# A nanobody at the surface of CheW

The starting design was a 113-residue nanobody modelled against the chemotaxis protein CheW from Gammaproteobacteria.

Target sequence: MDIQALAKDIPAEGEYSLEGIDFITSGKQYLTFLLGDEQYAVDILCVEEIRSWEQPTVIPNAPKYVKGVINMRGIIVPIIDLRLKFKVCDAIYNEFTVVIVLTVELDEHTRTIGFVVDAVSDVLNAEDNEIKKSPYFGGCVPQAYIDGLINVGTKVVTLLNVETLQLIEKHKVD

Starting nanobody: QVQLQESGGGLVQAGGSLRLSCAASGNSVALLQAGWYRQAPGKEREFVAAIYVRGRTEYADSVKGRFTISRDNAKNTVYLQMNSLKPEDTAVYYCASLILRYWGQGTQVTVSS

Here is the predicted structure of the unmutated complex.
């Protein structure tokens, strides 16, 4: 039996079908996550995949926040622990630990990097005017990584710049 | 507390169609990345379909072209449209959160010849 003949009336499936695409009503959507007790967010359109923690292939002599690499469908993806990179909290690796894989187009090529976080929390809808641009949000996270702050109830969510996150460069914090 | 509840299973004749639903409660991210798996009696649980955060889909070869996974985020629900059903599709179908890594209770699909 020719399966292709039987499938002629079945809709073609792609990365973005009407039924497979989230309906964005207003503003932008962000995936929120935890580093310790603090909430962070990234543009959900940059989220390629969310995976559970599994020990990646270790890179000898790499910085502690570089946990290694994985092979994701033929692409070598570095795994960066944001808790260690930002020095926000202790890094515990267990069955609840999550890797958020982000992909962006940068300088005419695609960059894909996985970021270890404590948990994924929510999908946040926010308009541009709800994002506060503060030059004084210093904490442990360098200002270059921060696009702004979003107030959600009594909590503050730190919006991270995904393009800056994709640059694995030495950054002097002095 | 997150709960996944499958529905839409039942008895159908070969060549027929069914639509399975999986509703999540208590969590907004559980079904952003979701899958359907099935287990026939005496066999190992096997992959059927998955939908990822950006809407990319994957299917087992045995169902490709006949089954369609989809998601309605407003209803926090994932669907499996099953067309051209065959007796070998008979199984308990499980919804899974691929982010939170747990299963629903399953729904029985029985395809008679």
């Amino acid at each position: 039996m020719d399966i292709q003949a039987l499938a002629k009336d079945i809709p073609a499936e792609g990365e973005y079908s009407l039924e497979g695409i989230d309906f964005i009503t207003s503003g932008k959507q962000y995936l929120t996550f935890l580093l310790g007790d603090e909430q962070y967010a990234v543009d959900i359109l940059c989220v390629e995949e969310i995976r559970s923690w599994e020990q990646p292939t270790v890179i000898p002599n790499a910085p502690k926040y570089v946990k290694g690499v994985i092979n994701m469908r033929g692409i070598i993806v570095p795994i960066i622990d944001l808790r260690l990179k930002f020095k926000v909290c202790d890094a515990i690796y267990n069955e609840f630990t999550v890797v958020i894989v982000l992909t962006v187009e940068l300088d005419e090529h695609t960059r894909t990097i996985g970021f270890v976080v404590d948990a994924v929390s929510d999908v946040l809808n926010a308009e541009d005017n709800e994002i506060k641009k503060s030059p004084y949000f210093g904490g442990c996270v360098p200002q270059a990584y921060i696009d702004g702050l979003i107030n959600v109830g009594t909590k503050v969510v730190t919006l991270l710049n995904v393009e800056t996150l994709q640059l694995i460069e030495k950054h002097k914090v002095d | 507390q997150v709960q996944l509840q499958e529905s839409g299973g039942g008895l159908v004749q070969a060549g027929g169609s069914l639509r399975l639903s999986c509703a999540a409660s208590g969590n907004s991210v559980a079904l952003l990345q979701a899958g359907w798996y099935r287990q026939a009696p005496g066999k190992e649980r096997e992959f059927v379909a998955a939908i990822y955060v950006r809407g990319r889909t994957e299917y087992a070869d045995s169902v490709k072209g006949r089954f369609t996974i989809s998601r309605d985020n407003a209803k926090n629900t994932v669907y499996l449209q099953m067309n051209s059903l065959k007796p070998e599709d008979t199984a308990v179908y499980y919804c899974a959160s691929l982010i939170l890594r747990y299963w629903g209770q399953g729904t029985q699909v029985t395809v008679s010849s």

Residues are numbered sequentially along each chain, rather than by an antibody convention. Every structure and outcome here reflects a computer's prediction of the interface, and none was measured in a laboratory.

All three binding loops met the target. In CDR1, Ser28, Val29 and Leu32 lay against CheW's Val120–Val123 strand, while Gln33 reached its Ile50. In CDR2, Tyr52 and Val53 rested on CheW between Ile44 and Ile50, and Arg54 and Arg56 formed salt bridges with its Glu48 and Glu49. In CDR3, Ile99 and Arg101 touched CheW's Ile50 and Ser52, respectively. Framework residues Arg71 and Asn73 met the target's Asp22.

Each step made replacements in the best nanobody so far, called the baseline, and was judged against it.

## The CDR1 and CDR3 flanks

Step 1 combined Val29→Ala in CDR1 with Tyr59→Arg in CDR2. The valine had packed against CheW's Val120 and Asp122, while the tyrosine had no lasting partner. The variant ranked higher and became the baseline.

Ala29 kept only the Asp122 contact, and Arg59 found no steady partner. The nanobody shifted, with Asn27 hydrogen-bonding to CheW's Ser121 backbone, the Ser28 backbone bonding to its Asp122, and Leu32 taking over from Val53 against its Ile44. A closer fit of CDR1 may explain the gain, but neither replacement could be credited alone.

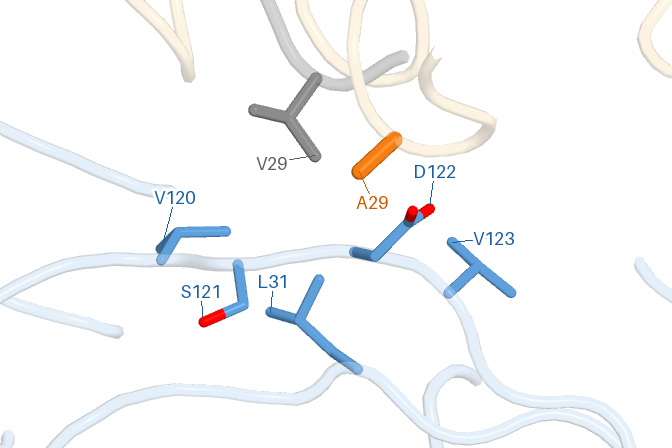
Val29→Ala near CheW's Val120, Asp122 and Val123, with the old side chain in gray, the new one in orange and target residues in blue. Throughout, dashed lines are the polar contacts of just the one model drawn; only those that persist from model to model count as bonds in the text.

Step 2 paired Ala29→Gly with Tyr102→Ser in CDR3. The alanine had rested on CheW's Asp122, and the tyrosine had no consistent target contact. This design was a poorer predicted binder and was set aside.

Gly29 only grazed the target's Asp122 and Val123, and Ser102 made no stable contact. Glycine removes packing surface and loosens a loop, which could have hurt, although losing the tyrosine may also have mattered.

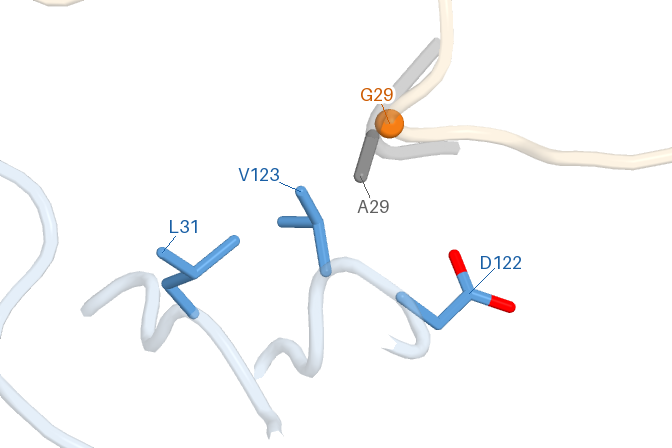
Ala29→Gly beside CheW's Leu31, Asp122 and Val123.

In step 3, Arg101→Gln changed a CDR3 residue that hydrogen-bonded to the backbone of CheW's Glu95. The replacement was predicted to be deleterious and was not kept.

Glutamine preserved that bond and added one to the target's Ser52, while the pose moved. These contacts did not explain the decline, though arginine's charge may suit the acidic neighbourhood.

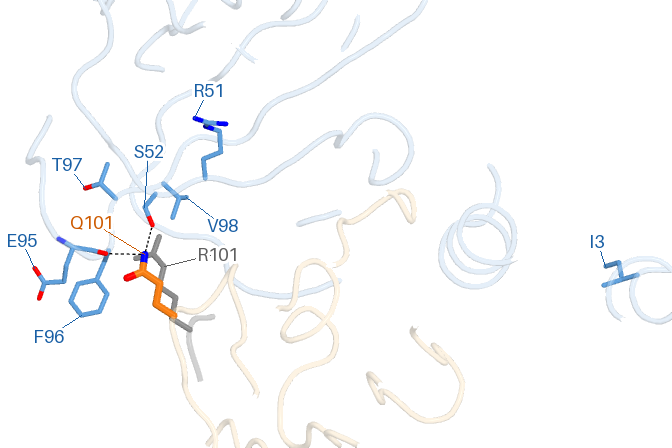
Arg101→Gln near CheW's Ser52, Glu95 and Phe96.

## CDR2 and the adjoining CDR1 loop

Step 4 tried Arg54→His. This CDR2 arginine had packed against CheW's Glu48, formed a salt bridge with it, and hydrogen-bonded to the backbone at Leu45, Val47 and Thr103. The variant was expected to be a much weaker binder, so the baseline stood.

Histidine kept the bonds to the target's Leu45 and Val47 and packed on Leu45, but lost Glu48 and Thr103. Giving up Glu48 without making any alternative contact there was a plausible cause.

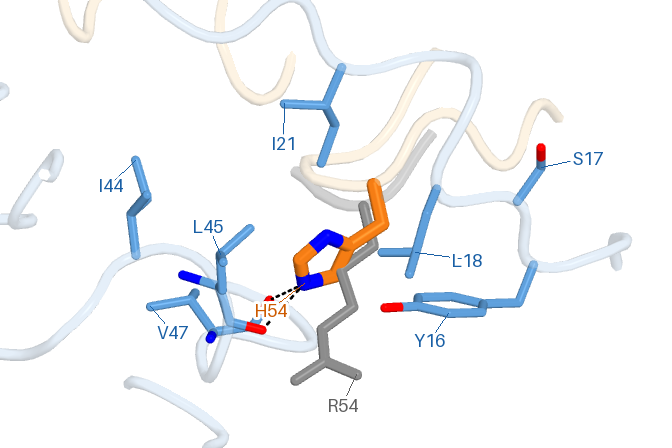
Arg54→His beside CheW's Ile44, Leu45 and Val47.

Step 5 introduced Gln33→His in CDR1 and Thr57→His in CDR2. The glutamine had packed on CheW's Ile50 and bonded to its backbone, whereas the threonine only brushed the target's Gly14 and Glu15. Together the replacements ranked far lower, and both were dropped.

His33 retained the backbone bond but lost the packing. His57 packed and hydrogen-bonded with CheW's Glu15, and the nanobody's Gly55 and Glu58 reached the target's Ser17 and Pro11. These additions near CheW's N-terminus may have been worth less than the fit at Ile50, but the two effects could not be separated.

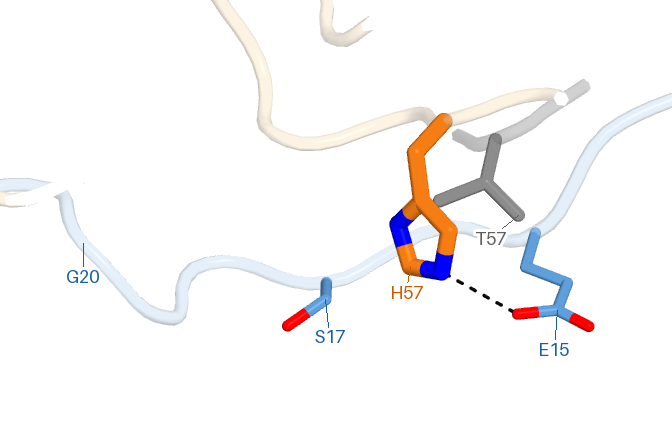
Thr57→His near CheW's Glu15, Ser17 and Gly20.

Step 6 made Tyr52→Glu, where the nanobody's aromatic ring had lain against CheW's Glu49. The prediction was strongly deleterious, and the tyrosine stayed.

The variant could not be placed reliably on the target. It probably suffered both from losing the ring and from bringing a negative charge close to CheW's Glu48 and Glu49.

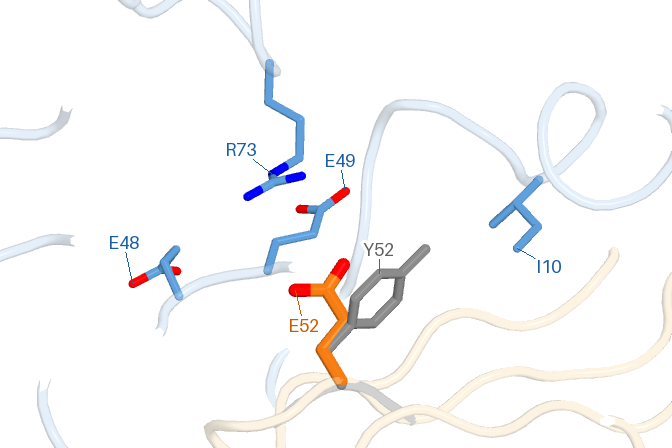
Tyr52→Glu, with the variant overlaid on the earlier pose, near CheW's Glu48, Glu49 and Arg73.

Step 7 brought Ser28→Arg and Ala29→Tyr into CDR1. Ser28 had touched CheW's Val123 and bonded through its own backbone to Asp122, against which Ala29 also packed. The result was a far poorer predicted binder and was discarded.

No dependable binding pose emerged. Tyrosine may have been too large for position 29, or arginine unsuited to the nonpolar Val123, but the pair left the cause unresolved.

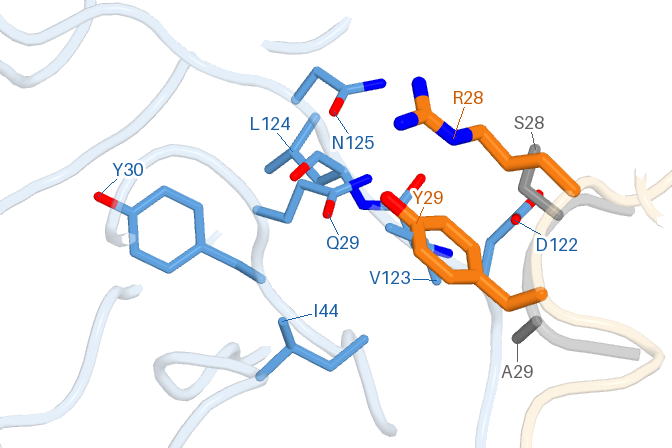
Ser28→Arg and Ala29→Tyr, with the variant overlaid on the earlier pose, near CheW's Ile44, Asp122 and Val123.

With Arg56→Ile, step 8 altered a CDR2 residue that formed a salt bridge with CheW's Glu49 while lying against the similarly charged Arg73. This variant ranked lower and was not adopted.

The pose shifted, and isoleucine packed on the target's Ile3 and Leu6 instead. The salt bridge seemed to be worth more than the new nonpolar contacts and any relief from charge repulsion.

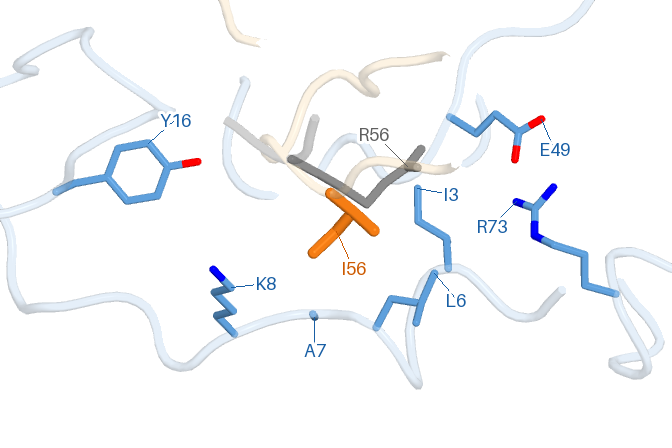
Arg56→Ile among CheW's Ile3, Leu6, Glu49 and Arg73.

Step 9 tested Arg54→Ile, exchanging the side chain that paired with CheW's Glu48 and bonded to the nearby backbone. Much weaker binding was expected, and the baseline was unchanged.

The complex had no well-defined arrangement. Isoleucine branches next to the backbone and its side chain cannot hydrogen-bond, so it was probably a poor match for this polar spot.

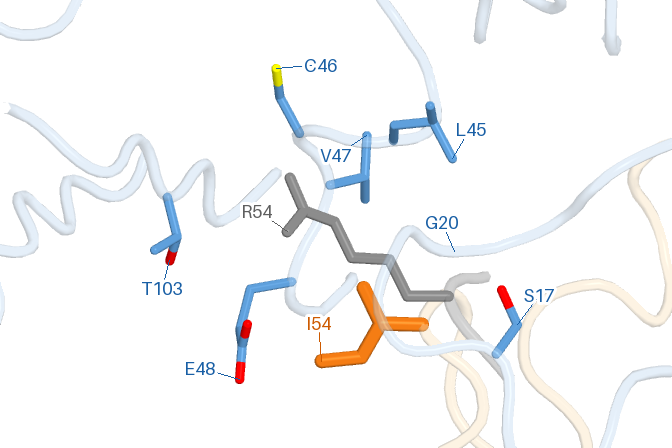
Arg54→Ile near CheW's Leu45, Val47, Glu48 and Thr103.

## The rim of the interface

Step 10 joined Ala29→Val with Arg101→Gln. In the baseline, these residues packed on CheW's Asp122 and bonded to its Glu95 backbone, respectively. The combination was predicted to be neutral and was not carried forward.

Val29 touched the target's Ser121 and Asp122, and Gln101 met its Ile3 and Ser52. The nanobody's Asn27 and Ser28 lost their earlier hydrogen bonds, though Ser28 gained one to CheW's Val123 backbone. Because Arg101→Gln alone had ranked lower, valine apparently compensated here, a reason not to assume that alanine was always preferable at position 29.

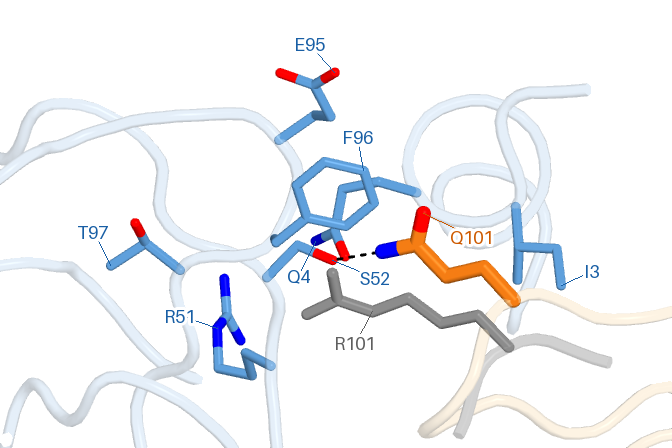
Arg101→Gln near CheW's Ile3, Ser52 and Glu95.

Step 11 made Arg59→Lys at a CDR2 position with no steady target partner. The variant ranked about level with the baseline, which kept its arginine.

Lysine also made no lasting contact, as might be expected for a charge-preserving exchange away from the target.

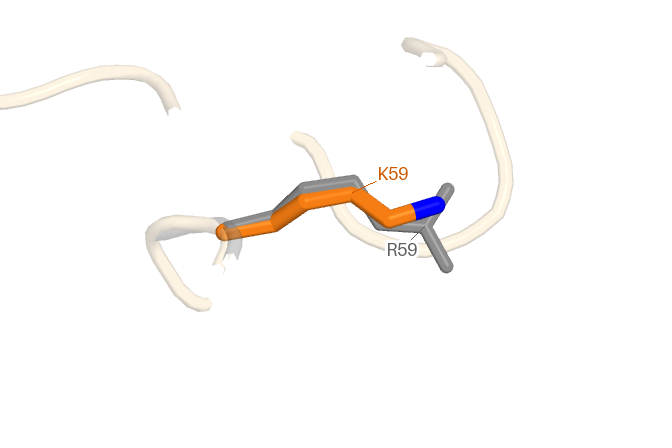
Arg59→Lys, with the old binder overlaid on the new pose and no CheW residue close enough to draw.

## Along the Glu48–Ile50 strand

In step 12, Arg54→Ser shortened the side chain that reached CheW's Glu48 and the backbone of Leu45, Val47 and Thr103. This design was expected to be a stronger binder and became the baseline.

Ser54 concentrated on the target's Glu48, packing against it and hydrogen-bonding to both its side chain and its backbone, including a backbone-to-backbone bond. The nanobody's Gln33 also gained packing on CheW's Glu49. A small polar residue probably let CDR2 settle directly against the strand, more than repaying the lost salt bridge.

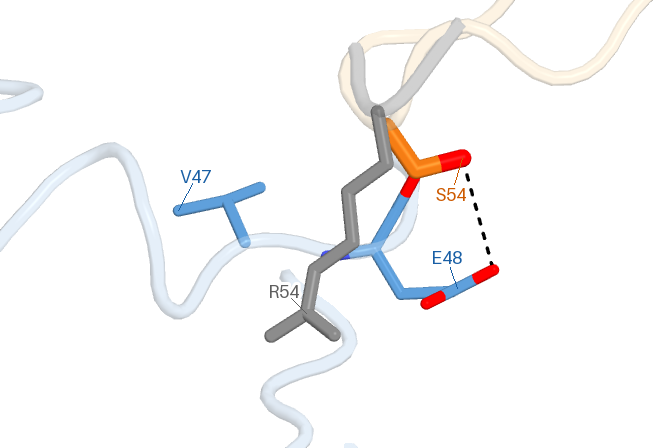
Arg54→Ser, with the old binder overlaid on the new pose, beside CheW's Val47 and Glu48.

Step 13 placed Ile99→Tyr in CDR3, where isoleucine packed against CheW's Ile50 and Val120. It ranked lower, so isoleucine remained.

Tyrosine touched the same residues, but the nanobody moved and its Arg101 lost hold of the target's Glu95 and Phe96. The larger ring may have displaced CDR3, at a cost that a new bond from Ser28 to CheW's Asp122 did not offset.

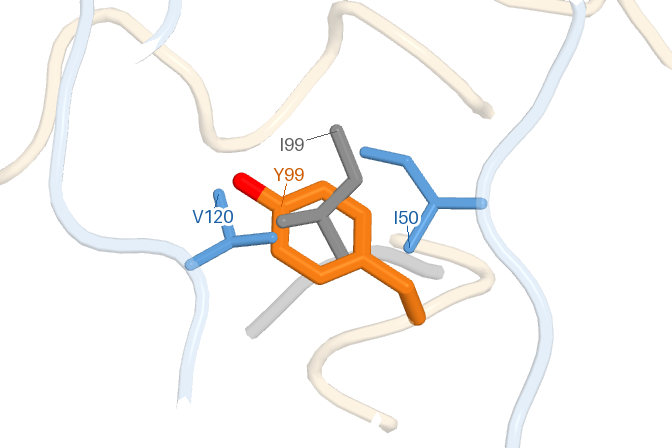
Ile99→Tyr against CheW's Ile50 and Val120.

Step 14 added a methyl group through Ser54→Thr, at the serine bonded to CheW's Glu48. The replacement was predicted to be highly deleterious and was rejected.

Threonine held no steady contact. As the pose changed, the nanobody's Gln33 lost its packing on CheW's Glu49 and Ile50, and Tyr52 lost its own on Glu49. Branching beside the backbone, as with isoleucine earlier, probably obstructed the close approach.

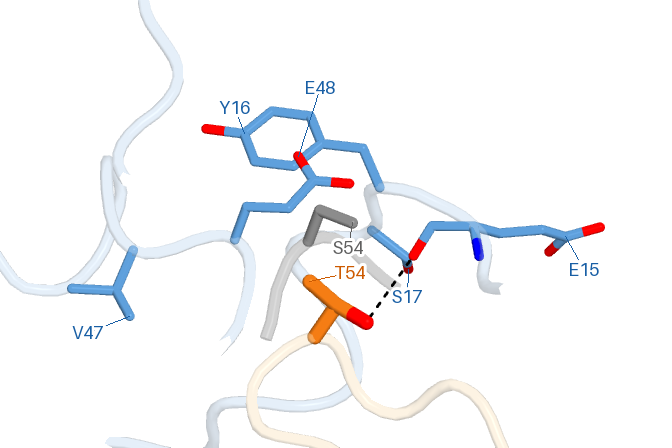
Ser54→Thr near CheW's Ser17, Val47 and Glu48.

Step 15 exchanged the same Glu48-bound serine through Ser54→Tyr. This produced a much poorer predicted binder, and serine was retained.

In a shifted pose, tyrosine lay against CheW's Leu45 and left Glu48 unengaged. Packing also disappeared between the nanobody's Gln33 and the target's Glu49, and between Arg101 and the target's Phe96. Like histidine, the ring seemed unable to supply the Glu48 contacts that both arginine and serine had made.

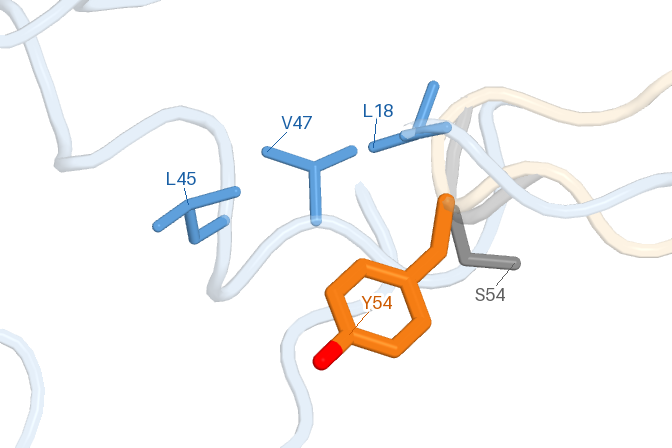
Ser54→Tyr, with the old binder overlaid on the new pose, near CheW's Leu18, Leu45 and Val47.

## CDR1 and CDR2 side chains

Step 16 introduced Ser28→Phe, where serine packed on CheW's Val123 and made a backbone hydrogen bond to its Asp122. The replacement was predicted to be beneficial and entered the baseline.

Phenylalanine kept both interactions, while the nanobody's Ser54 lost its bond to the side chain of CheW's Glu48. No new partner explained the gain, although the ring may have covered the nonpolar Val123 more fully. Bulk alone was evidently no obstacle at position 28.

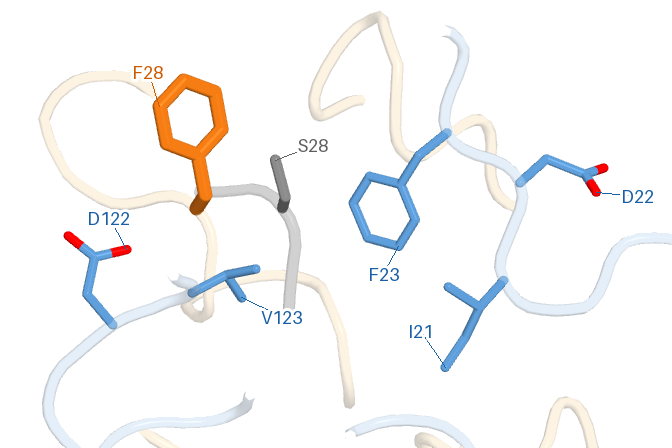
Ser28→Phe near CheW's Ile21, Phe23, Asp122 and Val123.

Step 17 made Val53→Leu in CDR2, where valine nestled against CheW's Val47, Glu49 and Ile50. The variant ranked far lower and was abandoned.

Leucine reached the target's Ile44 and kept Val47 and Ile50, but lost Glu49. Other nanobody contacts also went: Leu32 with CheW's Val123, Gln33 with its Glu49, and a Ser54 bond to its Glu48 backbone. The longer side chain probably acted as a wedge in a snug site.

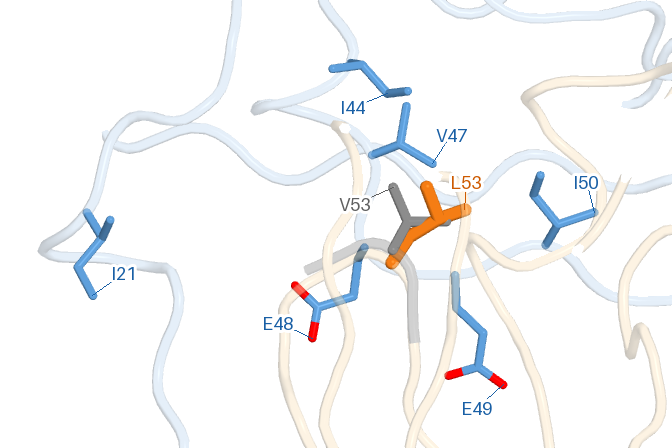
Val53→Leu among CheW's Ile44, Val47, Glu49 and Ile50.

Step 18 tried Arg56→Phe, replacing the residue that paired with CheW's Glu49 and leaned on its Arg73. A weaker binder was expected from this variant, and arginine stayed.

The ring packed on the target's Arg73 but could not form the salt bridge. As with isoleucine at this position, losing the charge pair was the likely cost.

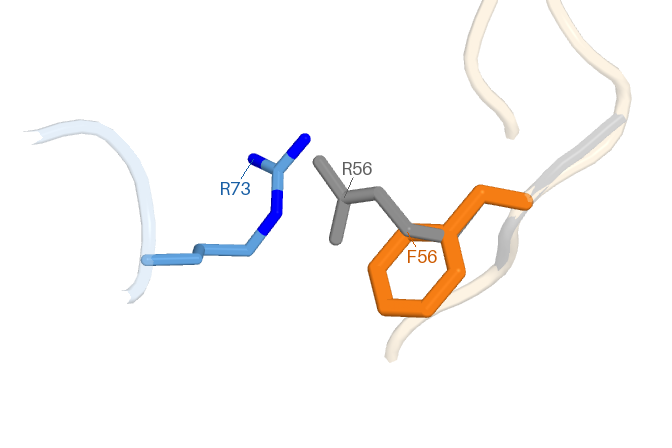
Arg56→Phe, with the old binder overlaid on the new pose, beside CheW's Arg73.

## The interface as a whole

The best design was the one from step 16, carrying Ser28→Phe, Val29→Ala, Arg54→Ser and Tyr59→Arg. It ranked far higher than the start, and its interface was predicted with confidence.

Final nanobody: QVQLQESGGGLVQAGGSLRLSCAASGNFAALLQAGWYRQAPGKEREFVAAIYVSGRTERADSVKGRFTISRDNAKNTVYLQMNSLKPEDTAVYYCASLILRYWGQGTQVTVSS

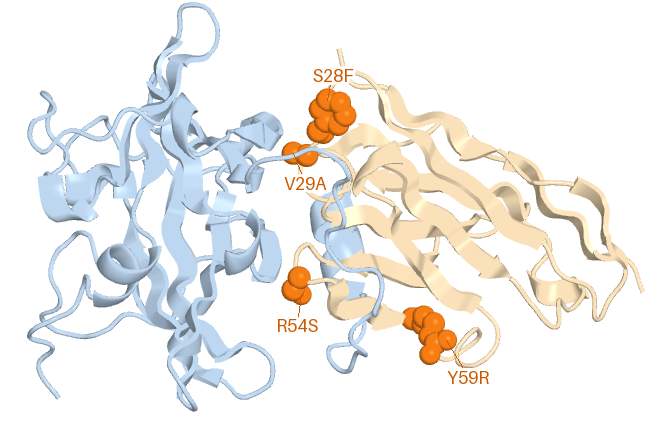
The whole final complex, with CheW in pale blue, the nanobody in pale orange and side chains that differ from the start as orange spheres.

The predictions favored a close fit along CheW's Val47–Ile50 stretch. On the nanobody, that meant a small, unbranched serine at position 54 bonding to the target's Glu48 backbone, a compact valine at 53, and Tyr52 and Arg56 meeting its Glu49 with a ring and a positive charge. Gln33 and Ile99 covered the target's Ile50. On the flanks, the predictions favored phenylalanine at 28 over CheW's Val123 and, more tentatively, alanine or valine at 29 beside its Asp122 and arginine at 101 near its Glu95.

They argued against branched or ring-bearing side chains at nanobody position 54, extra bulk at 53 or 99, an acid at 52 and nonpolar residues at 56. New contacts at the edges generally did not make up for a disturbed fit along the central strand.